The target is a YCII-related domain-containing protein.

Target sequence: MQFMLILNETADDFARRNDPAQAGDYWGGWTAFIGAMAQAGIIVKGDGLQGPHAATTLRIRDGRRMVEDGPFADTKEQLGGYFVIDVGDLDAALDWAAKAPSAVTASVEVRPVLPPMPAPGQ

Starting minibinder: SKAERKLYKTNRKLSKANKKGRKLIKRIKELEGGGKASGANKKEAKKLKKKLKDVAEEVADLSDAMLFIFSNPLDPANQ

This is the structural model for those sequences.
């Protein structure tokens, strides 16, 4: 079964990425997590994302394009990256999610990926 | 694997840069602490702050490299 791990981070977490005293600890935790998943062979895909300062939000309202700097919601936790993993069930996905550094400092949302459509002619 | 070695190597460079950064931050605090900073201490602290800026730029570059590794070499969907 495929699950998306939606990796949320706080403003402090994003600041640590480039902090001359803390970045090594920050990336060290993510290196260990990513390495463990890679060794288990469960990673389908994943991307790290830039912080919310680099986000742009587009809306269409009454046929008009509205473009705003920042994420669609101004929240304490913001999307920092994601993985799609292939594991046996939700309990296995949650066990992997618990190993992410952001599970401690912020959160990991676990959401099942839609199954592929059945082939025509079945 | 190649991707795992790149990840590990880049993380070691980050750890070394962070050690430099922590030492500079500690030394700057010592030079500016105690409330009786001399002119020589202020001048040395200014020099160390310039070095800390260089370390911060190195850390930023290495952090960008980590994001790139995270997004491309570890994606098994391309296997």
């Amino acid at each position: 079964m495929q699950f998306m791990l939606i990796l949320n981070e706080t403003a402090d977490d994003f600041a640590r990425r480039n902090d001359p005293a803390q970045a090594g600890d920050y990336w060290g935790g993510w290196t260990a997590f990513i390495g463990a998943m890679a060794q288990a062979g469960i990673i389908v895909k994943g991307d790290g994302l830039q912080g919310p300062h680099a986000a742009t939000t587009l809306r269409i309202r009454d046929g008009r394009r509205m473009v705003e700097d920042g994420p669609f919601a101004d929240t304490k936790e913001q999307l920092g990256g994601y993985f799609v993993i292939d594991v046996g069930d939700l309990d296995a996905a949650l066990d992997w999610a618990a190993k992410a550094p952001s599970a401690v400092t912020a959160s990991v949302e676990v959401r099942p990926v839609l199954p592929p459509m059945p082939a025509p002619g079945q | 694997s190649k991707a795992e070695r790149k990840l590990y190597k880049t993380n070691r460079k980050l750890s070394k840069a962070n050690k430099k950064g922590r030492k500079l931050i500690k030394r700057i605090k010592e030079l500016e602490g105690g409330g009786k900073a001399s002119g020589a201490n202020k001048k040395e602290a200014k020099k160390l702050k310039k070095k800390l800026k260089d370390v911060a730029e190195e850390v930023a570059d290495l952090s960008d490299a980590m994001l790139f590794i995270f997004s491309n070499p570890l994606d098994p969907a391309n296997q």

Nothing here has been tested at the bench: all structures and changes in binding are computed predictions.

In the starting design, our initial parent sequence, binder N18 on helix 1 hydrogen-bonds to the backbone of target D19, P20, A23 and G24. What does the mutation N18->V do?

Result: It is predicted to weaken binding, and the variant has no reliable pose on the target. Valine's side chain cannot form hydrogen bonds, so it probably leaves this stretch of target backbone without a polar partner.

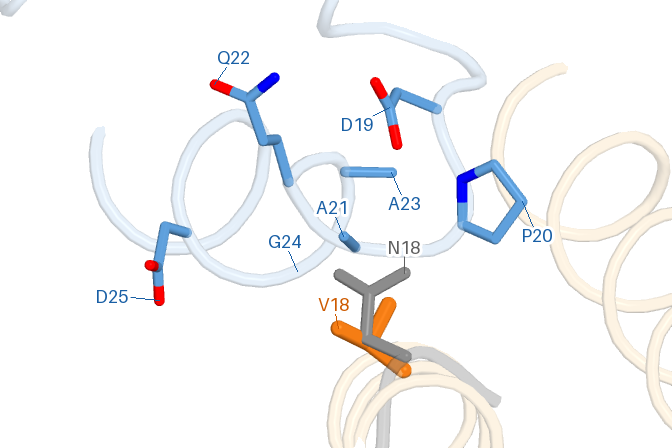
N18->V beside target D19 to D25, with the old side chain in gray, the new one in orange and target residues in blue. Throughout, dashed lines are the polar contacts of just the one model drawn; the text counts only contacts that most of the models share.

Binder N11, also on helix 1, hydrogen-bonds to the backbone of target G28. What comes of shortening it with N11->S?

Result: Predicted binding stays about level, and N11 is kept. Serine touches and hydrogen-bonds to target T31 instead, so one polar contact may simply replace another. Binder F70 also shifts toward target W27, away from D47, G48 and F83.

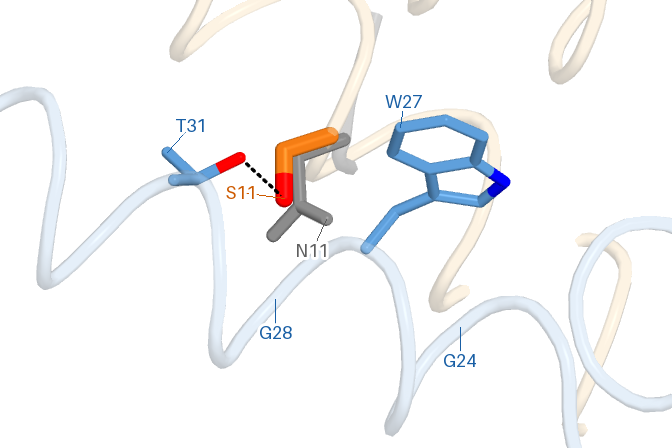
N11->S with target G24, W27, G28 and T31.

On helix 2, binder S63 lies against target W27 and hydrogen-bonds to it and to the backbone of target R17. How does S63->Y fare?

Result: Weaker binding is predicted, with no dependable placement of the binder. Tyrosine keeps a hydroxyl but holds it beyond a large ring, probably too far out to serve the same partners.

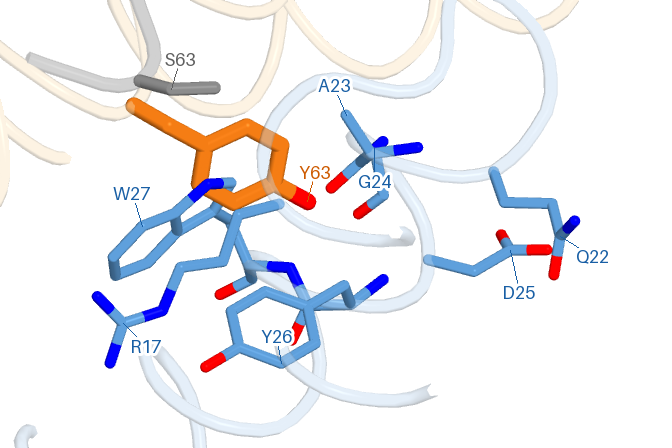
S63->Y laid onto the parent's pose, near target R17 and Q22 to W27.

Binder P76, in the loop after helix 2, makes only glancing contact with target I43. Where does the mutation P76->A lead?

Result: Predicted binding is much the same, so the parent sequence keeps P76. Alanine has no consistent contact with the target. Elsewhere, binder F70 picks up target W27 and lets go of F83, and binder S71 loses its hydrogen bond to the backbone of target G48. This position probably lies too near the edge of the interface for the swap to matter much.

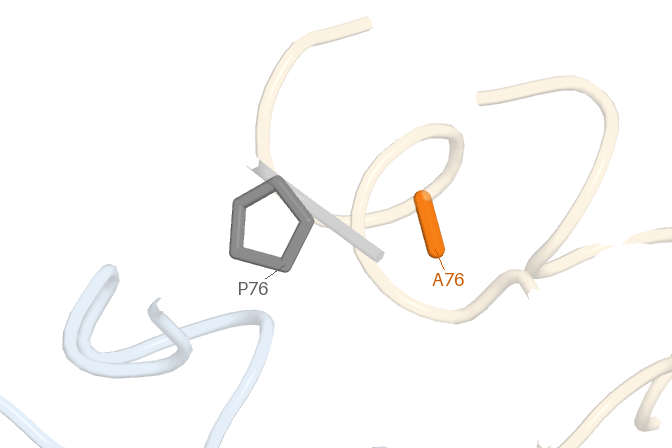
P76->A with the parent laid onto the variant's pose, where no target residue is near enough to be drawn.

Besides bonding to the target backbone, binder N18 rests against target A21 and A23. What happens with N18->T?

Result: This step is predicted to strengthen binding greatly, and T18 enters the parent sequence. Threonine nestles against target P20, A21, A23 and G24 and keeps a hydrogen bond to the G24 backbone. Elsewhere, binder L14 gains target A23, and binder F70 trades target D47 and F83 for W27. Threonine is shaped much like valine, so its hydroxyl is the likely difference, allowing a compact fit that still suits polar backbone.

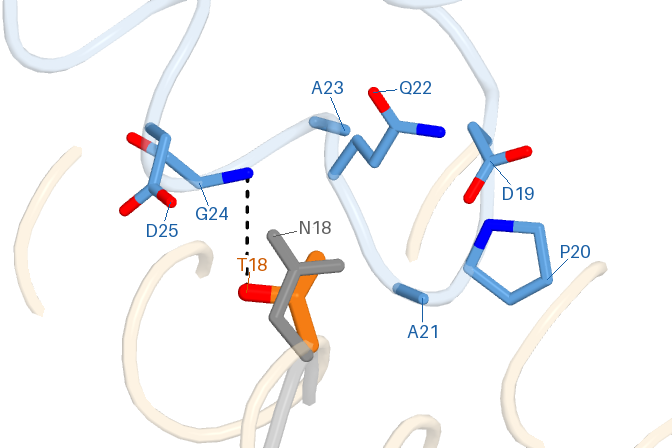
N18->T beside target D19 to D25.

Binder T18 now sits against target P20, A21, A23 and G24. What is the effect of T18->I?

Result: The mutation is predicted to weaken binding sharply, and no clear pose emerges. Isoleucine branches as threonine does, but it is larger and, like valine, has no hydroxyl to offer the backbone. Both differences may matter.

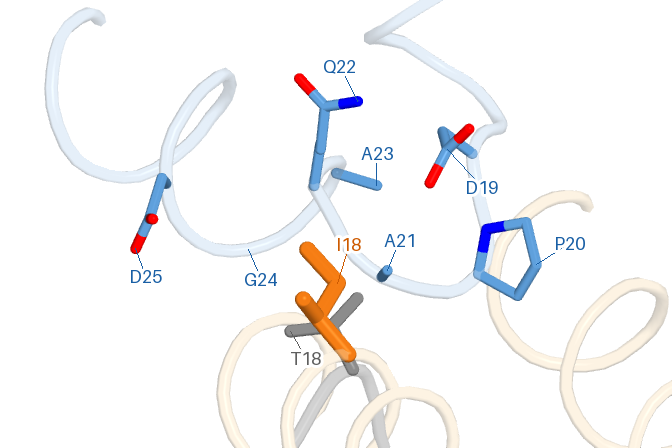
T18->I laid onto the parent's pose, beside target D19 to D25.

What if T18->W puts an indole ring where the binder's threonine bonds to target G24?

Result: Predicted binding falls steeply, leaving the binder's position uncertain. Tryptophan can donate a hydrogen bond, but it is probably far too bulky to lie this close to the target's main chain.

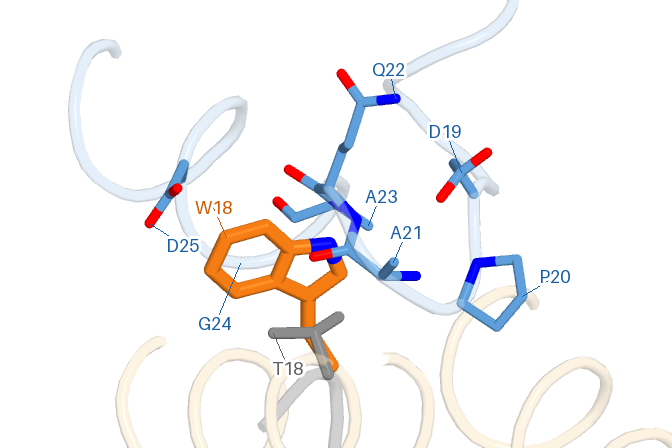
T18->W superimposed on the parent's pose, with target D19 to D25.

Binder V59 on helix 2 touches the target's own N18 and P20. How does the design respond to V59->Y?

Result: Binding is expected to be much weaker, and the complex cannot be modelled with confidence. Valine seems to fill a shallow space beside the target's proline, where a tyrosine ring could hold the two proteins apart.

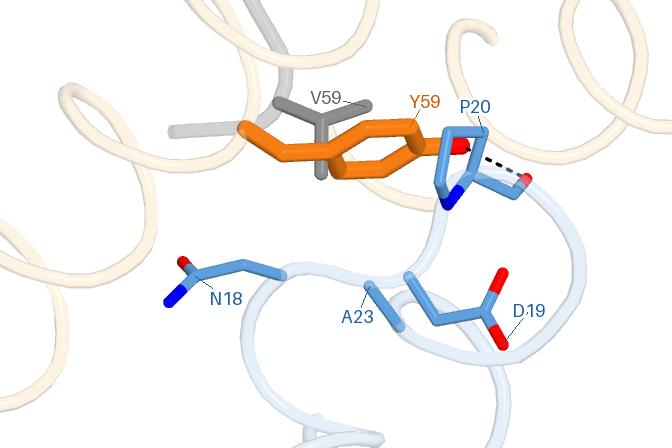
V59->Y with target N18, D19, P20 and A23.

Binder G21 on helix 1 only grazes target P20. What follows from giving it a side chain with G21->N?

Result: This is predicted to weaken binding severely, with no trustworthy pose. Glycine is usually a poor helix former, but here its lack of a side chain may leave room for the target loop to approach.

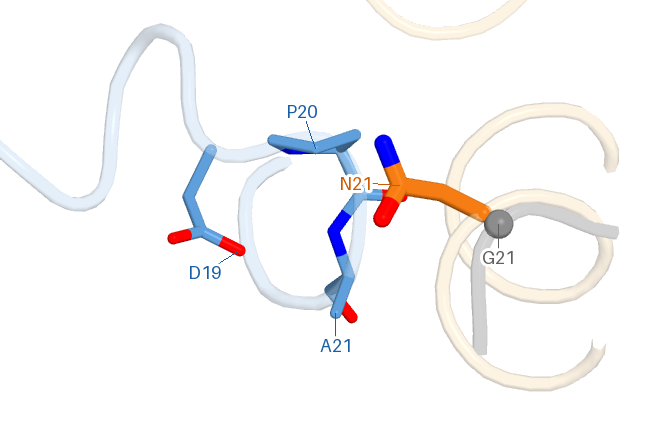
G21->N laid onto the parent's pose, near target D19, P20 and A21.

The mutation T18->Y places a different hydroxyl-bearing residue at the binder's contact with target P20, A21, A23 and G24. How does it compare?

Result: The prediction is for far weaker binding and no settled pose, so T18 stays. A hydroxyl alone appears insufficient, since both residues that support a pose here, asparagine and threonine, are small as well as polar.

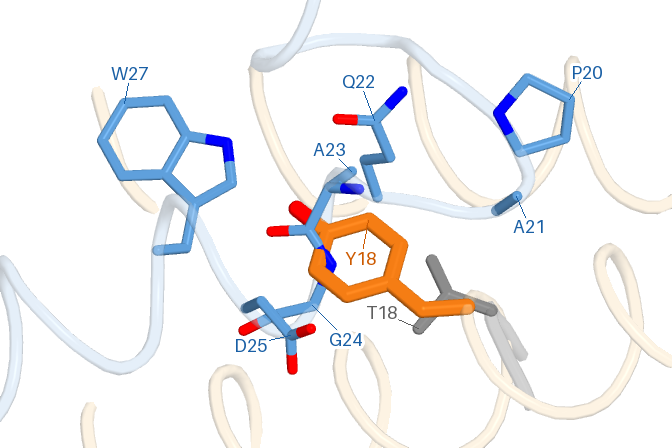
T18->Y laid onto the parent's pose, beside target P20 to D25 and W27.

With T18 in place, binder S63 still bonds to target R17 and W27, and it also touches target N18. What does S63->Y do in this setting?

Result: It is predicted to weaken binding by a wide margin, again without a credible pose. Threonine on the other helix does not rescue it, which suggests local crowding around position 63.

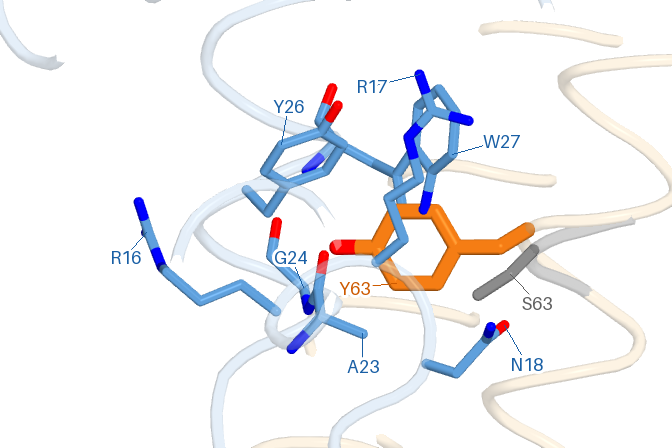
S63->Y superimposed on the parent's pose, among target residues including R17, N18 and W27.

Binder F70 on helix 2 leans on target W27, W30 and I34. What about exchanging its ring for a branched chain with F70->I?

Result: Stronger binding is predicted, and I70 is carried forward. Isoleucine keeps target W27 and I34 and meets F83 in place of W30. Binder S71 gains contact with target D47, while binder L14 loses target A23. The smaller side chain may settle more easily into this hydrophobic patch.

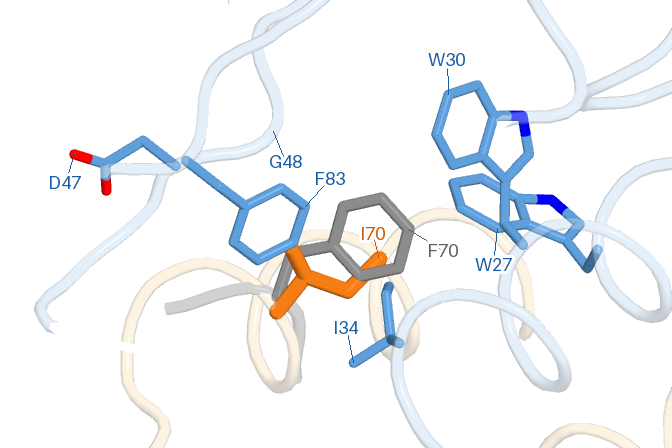
F70->I with target W27, W30, I34, D47, G48 and F83.

Binder P73, near the end of helix 2, makes no lasting contact with the target. Does P73->L change anything?

Result: The step is predicted to strengthen binding, so L73 joins the parent sequence. Leucine reaches target I34, and neighboring binder L74 gains target I43 and G46, although binder S71 loses its packing against target D47 and its bond to the G48 backbone. Added hydrophobic contact probably helps, and removing proline may also steady the end of the helix.

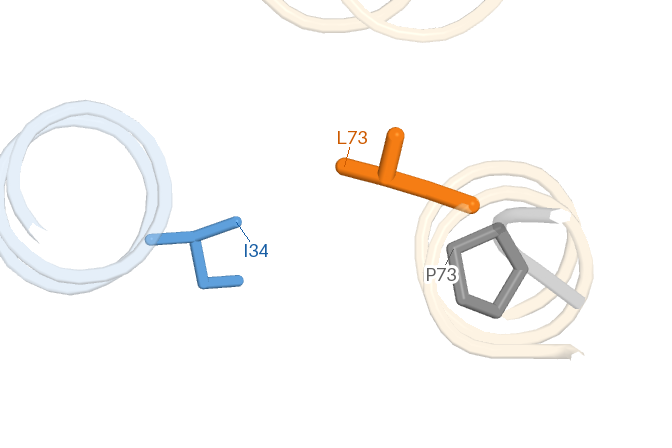
P73->L beside target I34.

Binder N11 bonds to the backbone of target G28 and now touches T31 as well. What happens when N11->L makes it nonpolar?

Result: Predicted binding is essentially unchanged, and the parent sequence retains N11. Leucine lies against target W27, G28 and T31, but the G28 hydrogen bond disappears, as do those from binder T18 to target G24 and binder S63 to target W27. Extra packing may offset these losses.

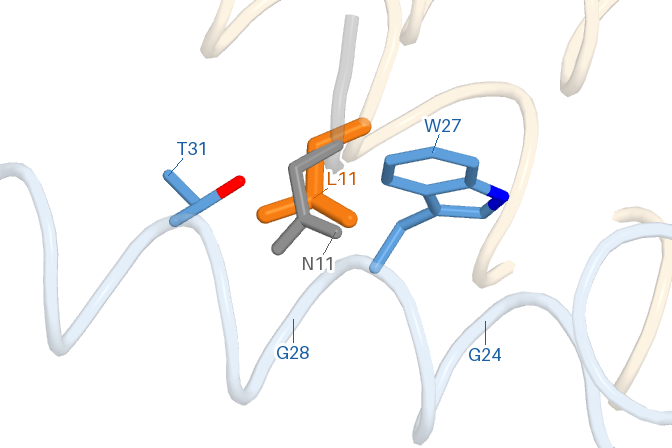
N11->L with target G24, W27, G28 and T31.

Binder L14 on helix 1 covers target A23, G24 and W27. How does the more flexible side chain of L14->M behave?

Result: It makes little difference to predicted binding, so L14 remains. Methionine keeps target A23 and W27 but not G24. Binder T18 loses its bond to target G24, while binder S63 gains one to target N18. Either hydrophobic residue seems able to cover the tryptophan.

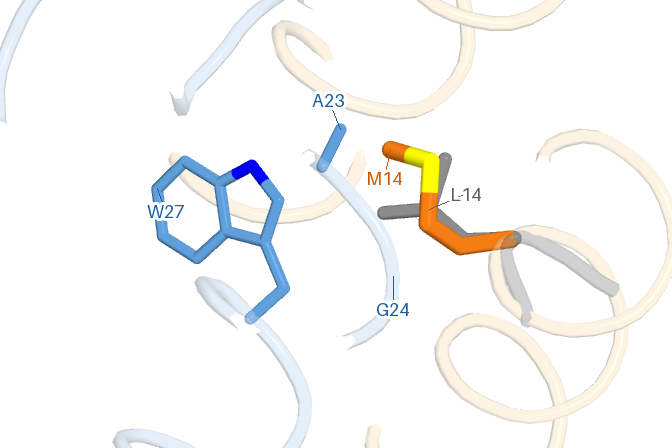
L14->M with target A23, G24 and W27.

Binder L73 rests on target I34. What does trimming it with L73->V do?

Result: Binding is predicted to hold about steady, and L73 is kept. Valine only brushes target I34, which hints that the benefit at this position owes more to replacing proline than to leucine's reach.

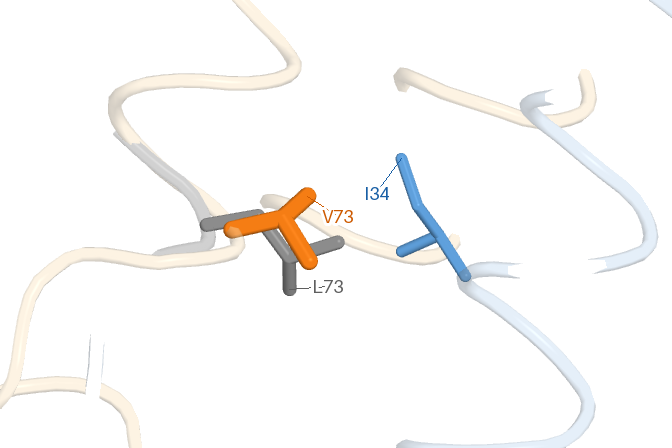
L73->V beside target I34.

The best design overall carries N18->T, F70->I and P73->L. It has a confidently modelled interface and is predicted to bind far more strongly than the starting design.

Final sequence: SKAERKLYKTNRKLSKATKKGRKLIKRIKELEGGGKASGANKKEAKKLKKKLKDVAEEVADLSDAMLFIISNLLDPANQ

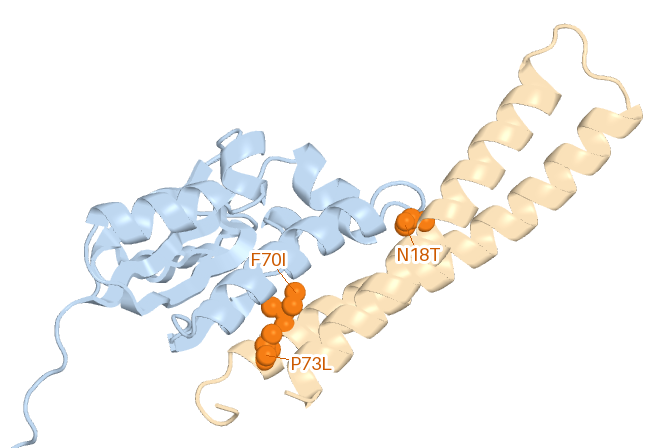
The whole final complex, with the target in pale blue, the binder in pale orange and the changed side chains T18, I70 and L73 as orange spheres.

What does this target want from a binder?

Around target R17 to G24, the predictions favor small side chains and a close approach. Binder position 18 does best with threonine, which is compact and polar, although its bond to target G24 can lapse in other variants without an evident net cost. Glycine at binder position 21, valine at 59 and serine at 63 are each preferred to the larger replacement tried.

Around target W27 and I34, the predictions favor medium-sized hydrophobic residues on the binder: leucine or methionine at 14, isoleucine over phenylalanine at 70, and leucine or valine at 73. Binder L7, M66, L67 and L74 extend this nonpolar face, though no mutation tests them. Position 11 is tolerant, accepting asparagine, serine or leucine.

What the predictions argue against is a purely nonpolar or aromatic side chain at binder position 18, added bulk at 21, 59 or 63, and proline at 73.